A lone tryptophan lies among the phenylalanines and leucines of a largely nonpolar site, built mostly from strands, on a cyanobacterial protein containing a plastid lipid-associated protein/fibrillin conserved domain. The starting binder is a 70-residue helical miniprotein. All structures and binding effects described here are computed predictions, not experimental findings.

Target sequence: MGRRILYDFDHSFVPTPMTSTVFDSLAVLQQAALAFEGSEVSRPDANEVVEALLQAEKEAKQSAIDASFSKLEGDWRLCFATGTRKIRQGGIKLKKGYYVPKIAKAQISFYRDGTGAERIGNLAQLGGLALNFSGPARFQTKKNLLAFDFTQLQVCLGEKPIFSRSVRGGNEKEQAFGETPIAKLPFFAFFVVSDRYIAARGRGGGLALWIKSGNSG

Starting binder sequence: MSEEEKEKIKEAFKKLKELLIELFFQIDFGLDEDDFSSSSSDSDDDDLEFAREVKEILKEVAEEYFLKNS

Folding the sequences together gives this model.
């Protein structure tokens, strides 16, 4: 009689969080980045990376991440992204995520100019042909949000610029940038900021993972 | 410049334009495929105007490159 009662009490006390993968999300993102860099690890399925990005974003909302423009400074190669589509009720739905093919290079850069002003660069490259966009940036520490615009474009063949032009109104857009509302600007809301990886949601609702570039070790 | 070389360069510029749509305008600006494939006639959006400007720049650069190497 009493022996069965003790057995049942022991069994009732174990809350096991089977499906909480909160701590695994950053491990999945790290694995995706390592595989992209050529390490001998398996590449996570695209759906796993999307779920990890969504989970990391959720965690960052619960625990403020420590981000600054200084931590973003450098060159970051795009590893993985999603698209979006608009739906009839005014909502946004994520499209299937994808790894950037290694034959292509997309790189985002953050730097300060000679006056200390925050700047953004964005490279899109296929083979020897490259587009380099650059323009102003403005980081909002309380929201971990980088607003930006582009006002210059270079086209390069190999390492040589073969075309250079002001775009999007150029100097006038530059001078107005500081007073332009964020609602009128593209932006990234960062939820992962580390030495090796950054991740953000863009203004259109898409997700992206970048990896630090050019590090010799 | 041979016709084969011209065709390779045309294809490279076409692929670069497709790359821009997916890796720059979609990610940085949040434009989707419907914004580009447009049966929508409303193209007064400042970001869509920028996308058109970049496409025209790529056409100009490709044409000048072919003339320089003809």
């Amino acid at each position: 009689m009493g022996r069965r009662i003790l057995y049942d009490f022991d069994h009732s006390f174990v809350p096991t969080p089977m499906t909480s993968t909160v701590f695994d999300s950053l491990a999945v993102l790290q694995q995706a980045a390592l595989a992209f860099e050529g390490s001998e690890v398996s590449r996570p399925d695209a759906n796993e990376v999307v779920e990890a990005l969504l989970q990391a974003e959720k965690e960052a909302k619960q625990s403020a991440i420590d981000a600054s423009f200084s931590k973003l400074e450098g060159d970051w190669r795009l590893c993985f992204a999603t698209g979006t589509r608009k739906i009839r009720q005014g909502g946004i739905k994520l499209k299937k995520g994808y790894y950037v093919p290694k034959i292509a290079k997309a790189q985002i850069s953050f730097y300060r100019d000679g006056t200390g002003a925050e700047r953004i660069g964005n490279l899109a490259q296929l083979g020897g042909l490259a587009l380099n966009f650059s323009g102003p940036a403005r980081f909002q520490t309380k929201k971990n949000l980088l607003a930006f615009d582009f006002t210059q474009l270079q086209v390069c063949l190999g390492e040589k610029p073969i075309f250079s032009r002001s775009v999007r109104g150029g100097n006038e857009k530059e001078q107005a940038f500081g007073e332009t509302p964020i609602a009128k600007l593209p932006f990234f809301a960062f939820f992962v900021v580390s030495d090796r990886y950054i991740a953000a949601r863009g203004r259109g609702g898409g997700l992206a993972l970048w990896i630090k570039s050019g590090n010799s070790g | 410049m041979s016709e084969e070389e011209k065709e390779k360069i045309k294809e490279a510029f076409k692929k670069l334009k497709e790359l821009l749509i997916e890796l720059f305008f979609q990610i940085d600006f949040g434009l989707d495929e419907d914004d580009f494939s447009s049966s929508s006639s409303d193209s007064d959006d400042d970001d869509l105007e920028f996308a058109r400007e970049v496409k025209e720049i790529l056409k100009e650069v490709a044409e000048e490159y072919f003339l320089k190497n003809s």

Each step mutates the incumbent, the best design so far, and is compared with it. Residues numbered up to 70 are the binder's, and all higher numbers are the target's.

## Step 1

K15Q/E53D/I57V alters Lys15 in helix 1, which rests on target Leu126, and two residues in helix 3. Glu53 touches Val167 and hydrogen-bonds to the Arg168 backbone, while Ile57 lies against Leu153, Phe163 and Arg165. The predicted interaction suffers greatly. No reliable pose emerges, but the shorter aspartate and valine may fall short of their partners.

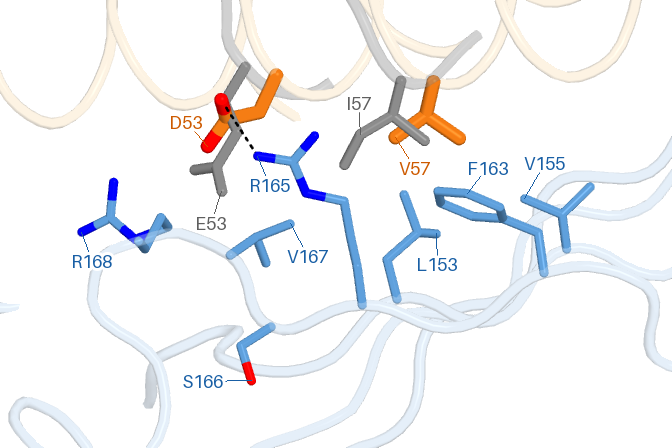
I57V and E53D near target Leu153, Phe163, Arg165, Val167 and Arg168, with old side chains gray, new ones orange and target residues blue. Only one of the repeated predictions is pictured each time, with dashes for its possible hydrogen bonds; the discussion ignores those that don't recur across predictions.

## Step 2

E33K/D46S/E60R replaces acidic residues paired with target Lys95, Lys173 and Arg165, respectively. Once it is introduced, the binder is predicted to be neither tighter nor weaker, and the incumbent stays. Lys33 finds no lasting partner, Ser46 keeps the backbone hydrogen bond to Arg168, and Arg60 sits near the like-charged Arg165. The lost salt bridges apparently contribute little.

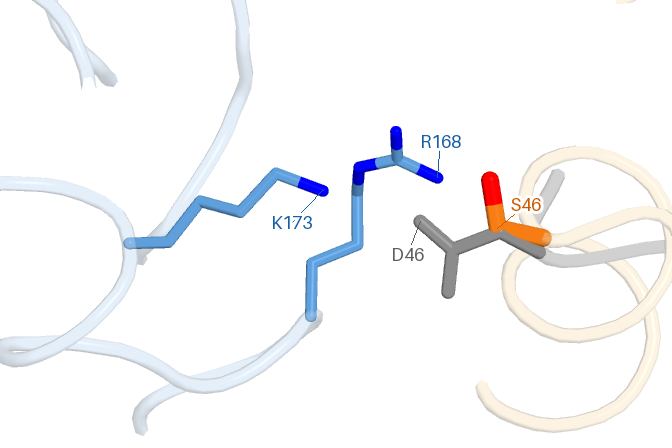
D46S beside target Arg168 and Lys173.

## Step 3

E33I/V54I/I57P changes Glu33, paired with target Lys95, Val54, which touches Phe133, and Ile57, on Leu153, Phe163 and Arg165. The combination seems to diminish predicted affinity sharply. The pose is uncertain. Proline lacks a backbone NH and may disrupt helix 3 where it meets the target.

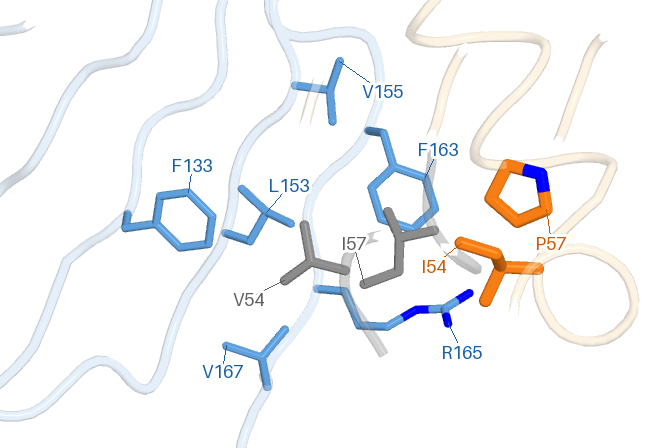
I57P and V54I, overlaid on the earlier design's pose, near target Phe133, Leu153 and Phe163.

## Step 4

K15R/F29I/E53Q targets Lys15, on target Leu126, Glu53, on Val167 and Arg168, and Phe29, whose side chain meets Phe150 and Pro186 at the end of helix 1. In the model, the variant looks like a far worse binder than the incumbent. Without a dependable pose the cause is unclear, although isoleucine may be a poor substitute for a flat ring.

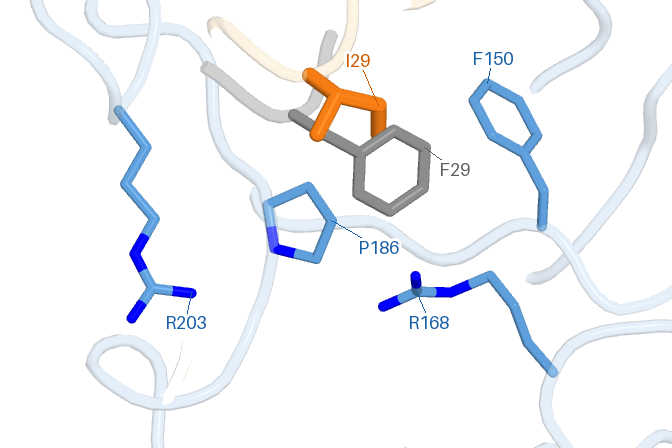
F29I near target Phe150, Arg168, Pro186 and Arg203.

## Step 5

Consider F24Q/D28Q/F36V. Phe24 touches target Asn122, Phe133 and Phe150, Asp28 lies against Phe148 and Phe188, and Phe36 in helix 2 has no stable contact. Predicted affinity is raised, and the variant becomes the incumbent.

Gln24 touches Ala106 and hydrogen-bonds to Asn122 and the Leu123 backbone. Gln28 also bonds to Asn122 while lying against Phe148, Phe150 and Phe188. Val36 stays off the target, and binder Phe25 gains contact with Phe133. Neutral amides plausibly satisfy a polar spot without placing a charge among aromatic rings, though no mutation is tested alone.

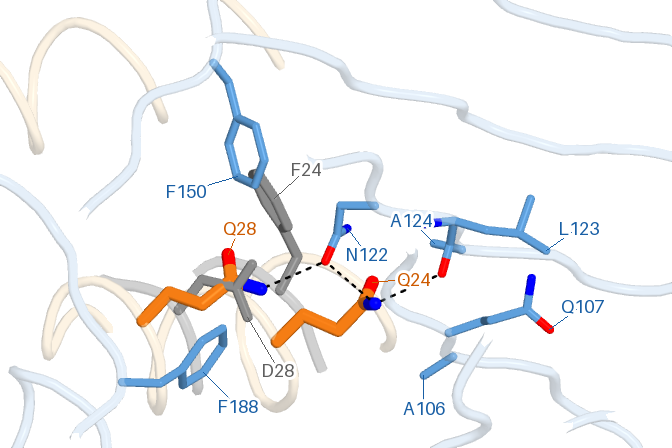
D28Q and F24Q around target Ala106, Asn122, Leu123, Phe150 and Phe188.

## Step 6

L20F/L23M/F25R falls within helix 1. Leu20 touches target Ala124 and Phe133, Leu23 touches Leu78, Tyr98 and Val100, and Phe25 touches Phe133 and Phe150. The modelled interaction suffers heavily. Phe20 keeps its partners, but Met23 only grazes its own and Arg25 makes no lasting contact. Gln24 also loses its bond to Leu123. Looser nonpolar packing is a likely cause.

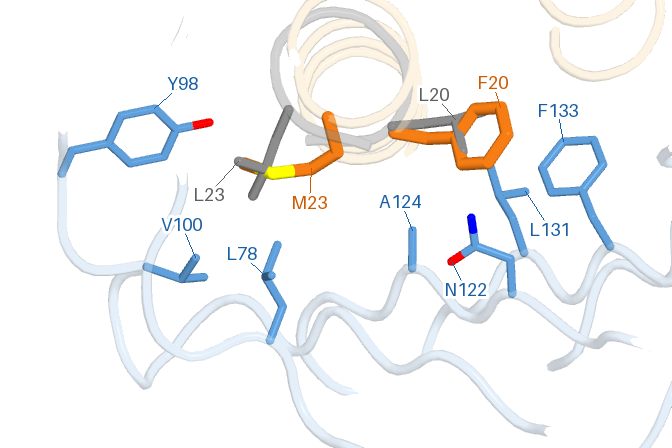
L23M and L20F near target Leu78, Tyr98, Val100, Ala124 and Phe133.

## Step 7

L16I/L23N/I27A changes Leu16, on target Ala124, Gln125, Leu126, Leu129 and Leu131, Leu23, on Leu78, Tyr98 and Val100, and Ile27, whose backbone bonds to those of Arg203 and Gly204. With these mutations, the binder is predicted to become weaker. Ile16 retains its contacts and adds Ala130, but Asn23 loses Leu78, and Ala27 only brushes the surface around Phe188 and Ala208. Reduced nonpolar bulk at 23 and 27 may be responsible.

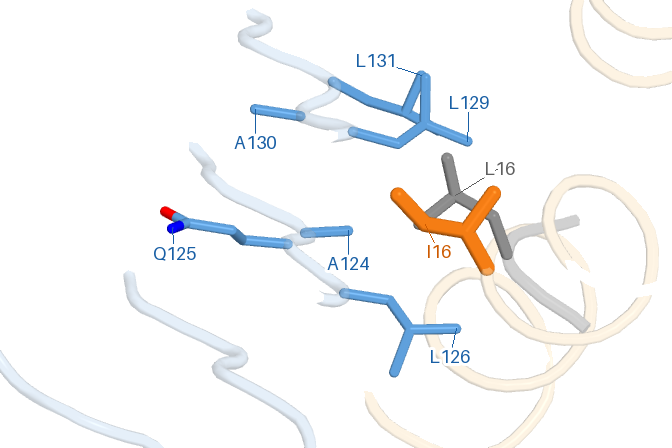
L16I against target Ala124, Gln125, Leu126, Leu129, Ala130 and Leu131.

## Step 8

L23I/F50K/V61A replaces Leu23, on target Leu78, Tyr98 and Val100, Phe50, on Phe133, Phe150, Val167 and Arg168, and Val61, on Val155 and Phe163. It seems to diminish computed affinity severely. The binder cannot be placed with confidence. Lysine would bring a charge into an aromatic cluster, and alanine would cover less of its nonpolar patch.

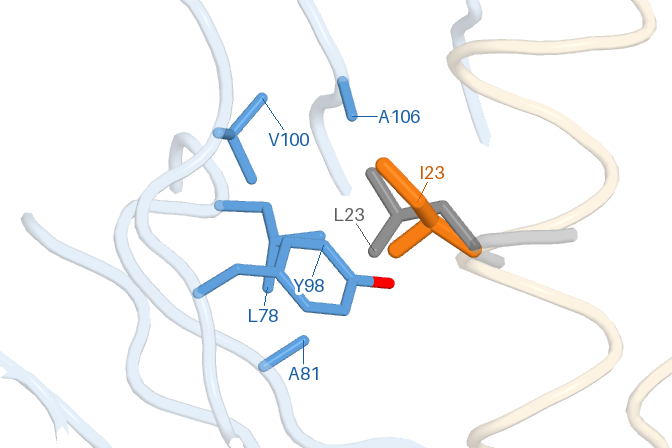
L23I near target Leu78, Tyr98, Val100 and Ala106.

## Step 9

L16W/E53L/Y65W alters Leu16, on the target stretch from Ala124 to Leu131, Glu53, on Val167 and Arg168, and Tyr65, which grazes Leu157 and Ile162. The variant looks much worse than the incumbent in predicted binding. Trp16 adds Ala104 and a hydrogen bond to the Gln125 backbone, and Trp65 rests on Leu129 and Leu157. However, Leu53 moves to Arg165 without the bond to Arg168, and binder Lys15 and Leu19 lose partners. The large rings may displace the helices.

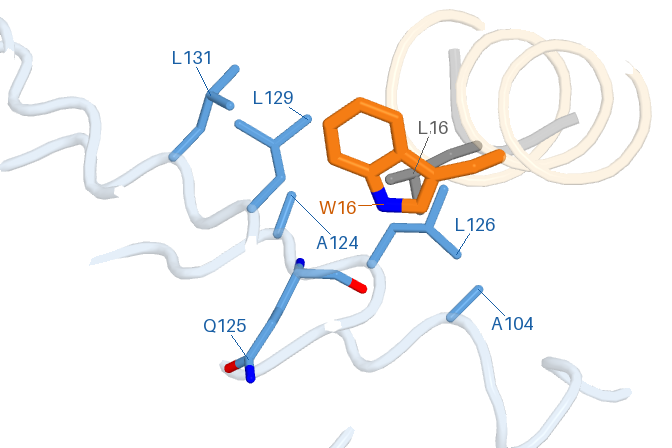
L16W, with the old binder overlaid on the new pose, near target Ala104, Gln125, Leu129 and Leu131.

## Step 10

Consider F13K/E22D/L23D. Phe13 rests on target Leu129, Glu22 grazes Tyr98, and Leu23 touches Leu78, Tyr98 and Val100. Predicted affinity is greatly lowered relative to the incumbent. No trustworthy pose results, but charges at 13 and 23 would presumably be costly to bury against nonpolar side chains.

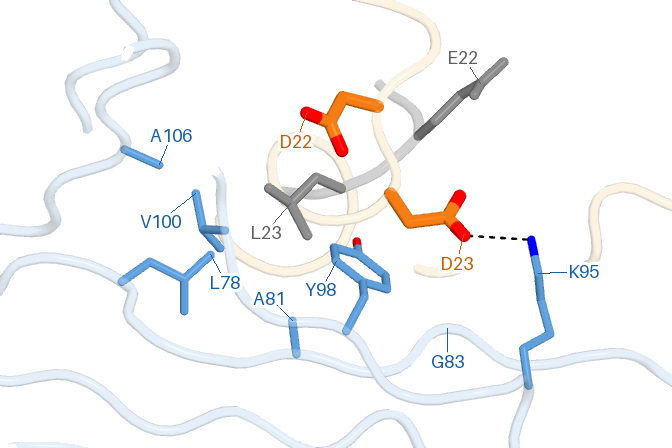
L23D and E22D near target Leu78, Lys95, Tyr98 and Val100.

## Step 11

F13Y/L19S/F50Y changes Phe13, on target Leu129, Leu19, on Ala104 and Ala124, and Phe50, on Phe133, Phe150, Val167 and Arg168. The computed interaction suffers badly, and the pose is unresolved. Each mutation brings a hydroxyl to a largely nonpolar contact, where it may lack a hydrogen-bond partner.

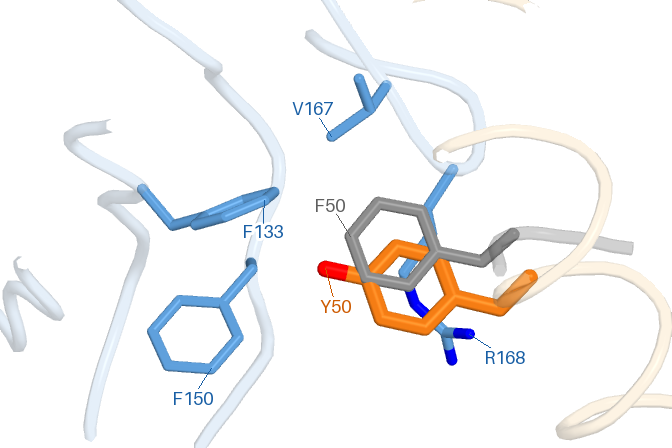
F50Y among target Phe133, Phe150, Val167 and Arg168.

## Step 12

L19H/Q28E/V61Y replaces Leu19, on target Ala104 and Ala124, Gln28, bonded to Asn122, and Val61, on Val155 and Phe163. Once it is introduced, the binder is expected to be far weaker. His19 has no stable contact, and Tyr61 shifts to Leu129 and Ile162. Glu28 keeps the contacts of glutamine but returns a charge to the pocket lined by Phe148, Phe150 and Phe188. Any of these could contribute.

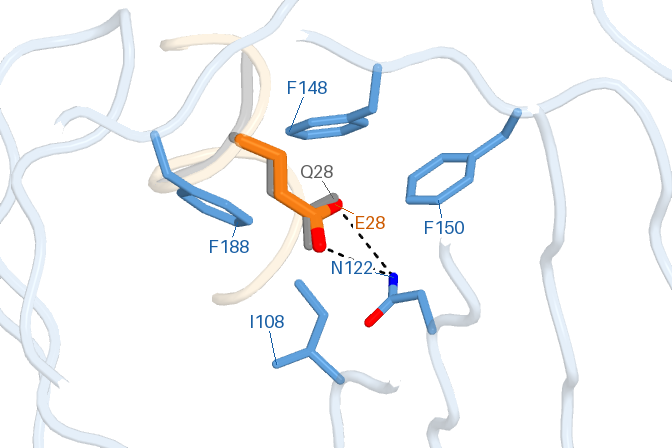
Q28E near target Asn122, Phe148, Phe150 and Phe188.

## Step 13

K17M/Q26N/I27L changes Lys17, which has no lasting target contact, Gln26, which hydrogen-bonds to target Thr84, and Ile27, held through its backbone to Arg203 and Gly204. It seems to enhance predicted affinity, and the variant becomes the incumbent.

Leu27 keeps the backbone bonds and settles against Phe188, Gly202, Gly206, Leu207, Ala208 and Trp210. Asn26 bonds to both the side chain and backbone of Thr84, while Met17 remains uninvolved. Leucine branches farther from the backbone than isoleucine, which may let it fill the hollow left by the target's glycines and alanine. Its contribution cannot be separated from that of the other mutations.

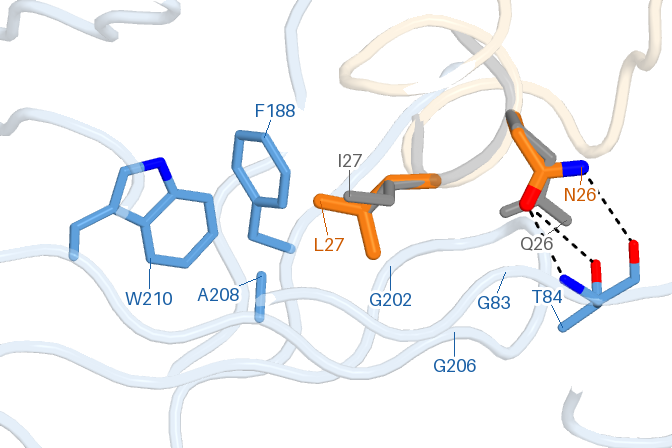
I27L and Q26N near target Thr84, Phe188, Gly202, Gly206, Ala208 and Trp210.

## Step 14

Q24M/F50T/E60D alters Gln24, bonded to target Asn122 and Leu123, Phe50, in the cluster with Phe133 and Phe150, and Glu60, paired with Arg165. The variant looks like a much poorer binder in the prediction, with no dependable pose. Since arginine at 60 was tolerated, losing the amide at 24 or the ring at 50 is the likelier cause.

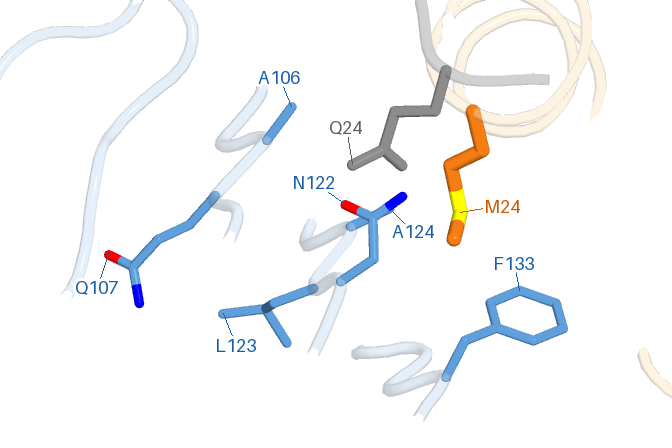
Q24M near target Ala106, Asn122, Leu123 and Phe133.

## Step 15

Consider L23F/L27M/D35N. Leu23 now touches target Tyr98, Val100 and Ala106, Leu27 occupies the hollow by Trp210, and Asp35 pairs with Lys86. Predicted affinity is neither raised nor lowered, so the incumbent stays. Phe23 meets Leu78, Tyr98, Val100 and Pro101, Met27 fills the hollow out to Ala200 and Arg201, and Asn35 loses the salt bridge. Both nonpolar replacements appear acceptable here, although gains and losses could cancel.

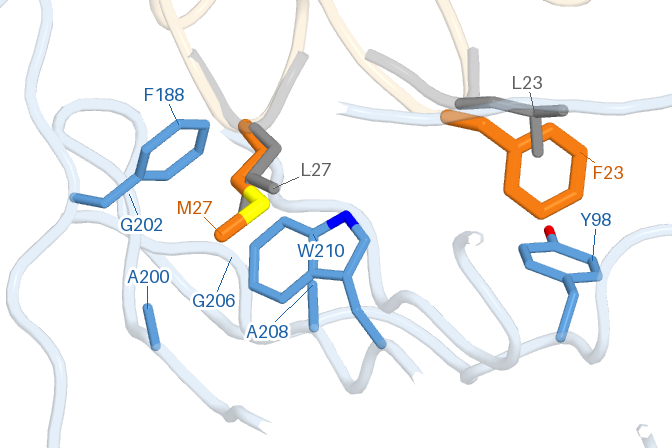
L27M and L23F near target Tyr98, Phe188, Ala200 and Trp210.

## Step 16

E22Q/L27M/D47N changes Glu22, whose backbone bonds to target Tyr98, Leu27, in the Trp210 hollow, and Asp47, paired with Arg168 and Arg203. The predicted interaction suffers greatly. Gln22 keeps its bond, Met27 fits less fully and loses the backbone bond to Arg203, and Asn47 makes no lasting contact. Because Met27 was tolerated in step 15, the loss of the Asp47 salt bridges is the leading suspect.

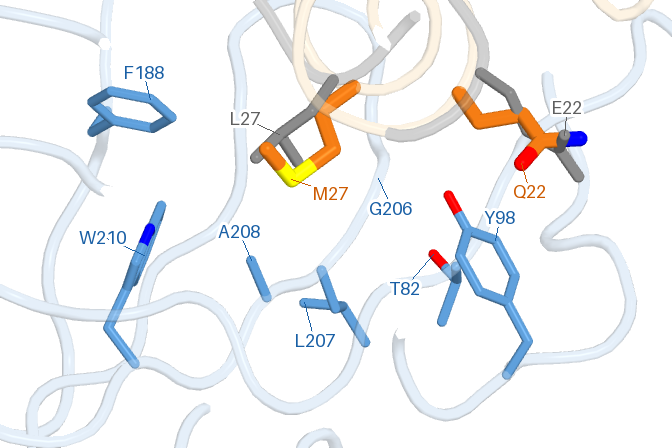
L27M and E22Q near target Tyr98, Phe188, Ala208 and Trp210.

## Step 17

Q24I/V54T/V61Y replaces Gln24, bonded to target Asn122 and Leu123, Val54, on Phe133, and Val61, on Val155, Ile162 and Phe163. With these mutations, the modelled binder becomes far weaker. Ile24 only skims Asn122, and its side chain cannot hydrogen-bond. Thr54 and Tyr61 keep their partners, but binder Leu16 loses Leu129, Ala130 and Leu131. The missing amide, or crowding by tyrosine, may unseat helix 1.

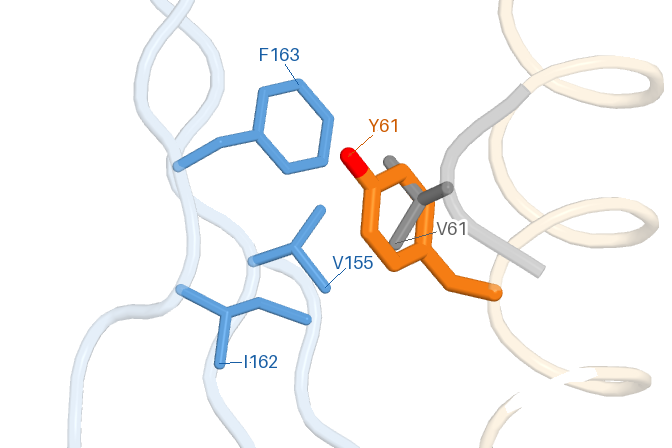
V61Y against target Val155, Ile162 and Phe163.

## Step 18

L23Y/L27A/F29I alters Leu23, on target Tyr98, Val100 and Ala106, Leu27, in the Trp210 hollow, and Phe29, on Phe150 and Pro186. It seems to diminish predicted affinity steeply. Tyr23 meets Tyr98, Val100 and Pro101, much as phenylalanine did. Ala27 no longer reaches Phe188 or Trp210, and Ile29 loses Phe150, so underfilling at these positions is the probable cause.

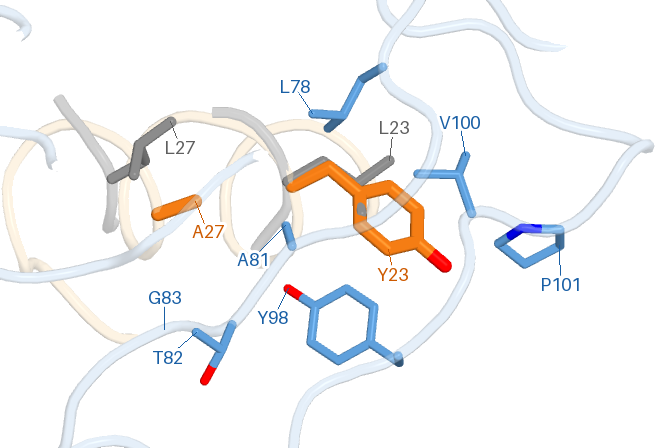
L27A and L23Y near target Ala81, Thr82, Tyr98, Val100 and Pro101.

## What the target wants

The best design overall comes from step 13. It carries K17M/F24Q/Q26N/I27L/D28Q/F36V, has a confidently modelled interface and is predicted to bind better than the start.

Final binder sequence: MSEEEKEKIKEAFKKLMELLIELQFNLQFGLDEDDVSSSSSDSDDDDLEFAREVKEILKEVAEEYFLKNS

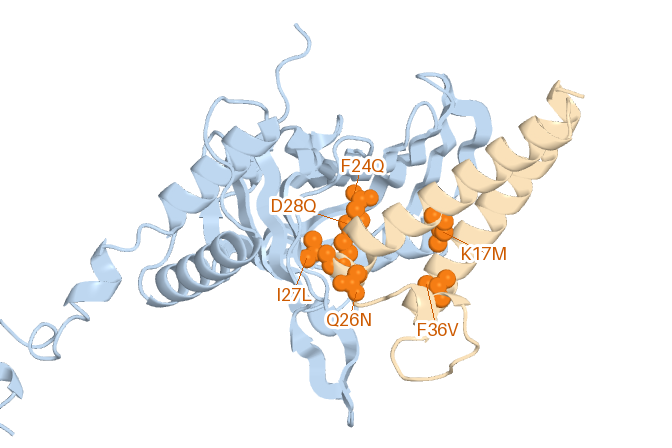
The whole final complex, with the target pale blue, the binder pale orange and side chains that differ from the start as orange spheres.

Because every step combines mutations, individual preferences are inferences. In helix 1, the predictions favor glutamines at 24 and 28 around target Asn122, asparagine at 26 against Thr84, and leucine at 27 in the hollow by Phe188 and Trp210. Nonpolar side chains carry most of the remaining contact: phenylalanines at 13, 25 and 29, and leucines at 16, 19, 20 and 23. Phenylalanine at 23 and methionine at 27 are tolerated in one combination.

In helix 3, the predictions favor keeping Phe50 against target Phe133 and Phe150, followed by the compact Val54, Ile57 and Val61. Asp47 and Glu53, both near target Arg168, also appear worth retaining, whereas the salt bridges from binder positions 33, 35, 46 and 60 seem dispensable. The predictions disfavor charges or hydroxyls at the nonpolar contacts, nonpolar replacements for Gln24, alanine at 27, oversized rings at 16 or 61, and proline within helix 3.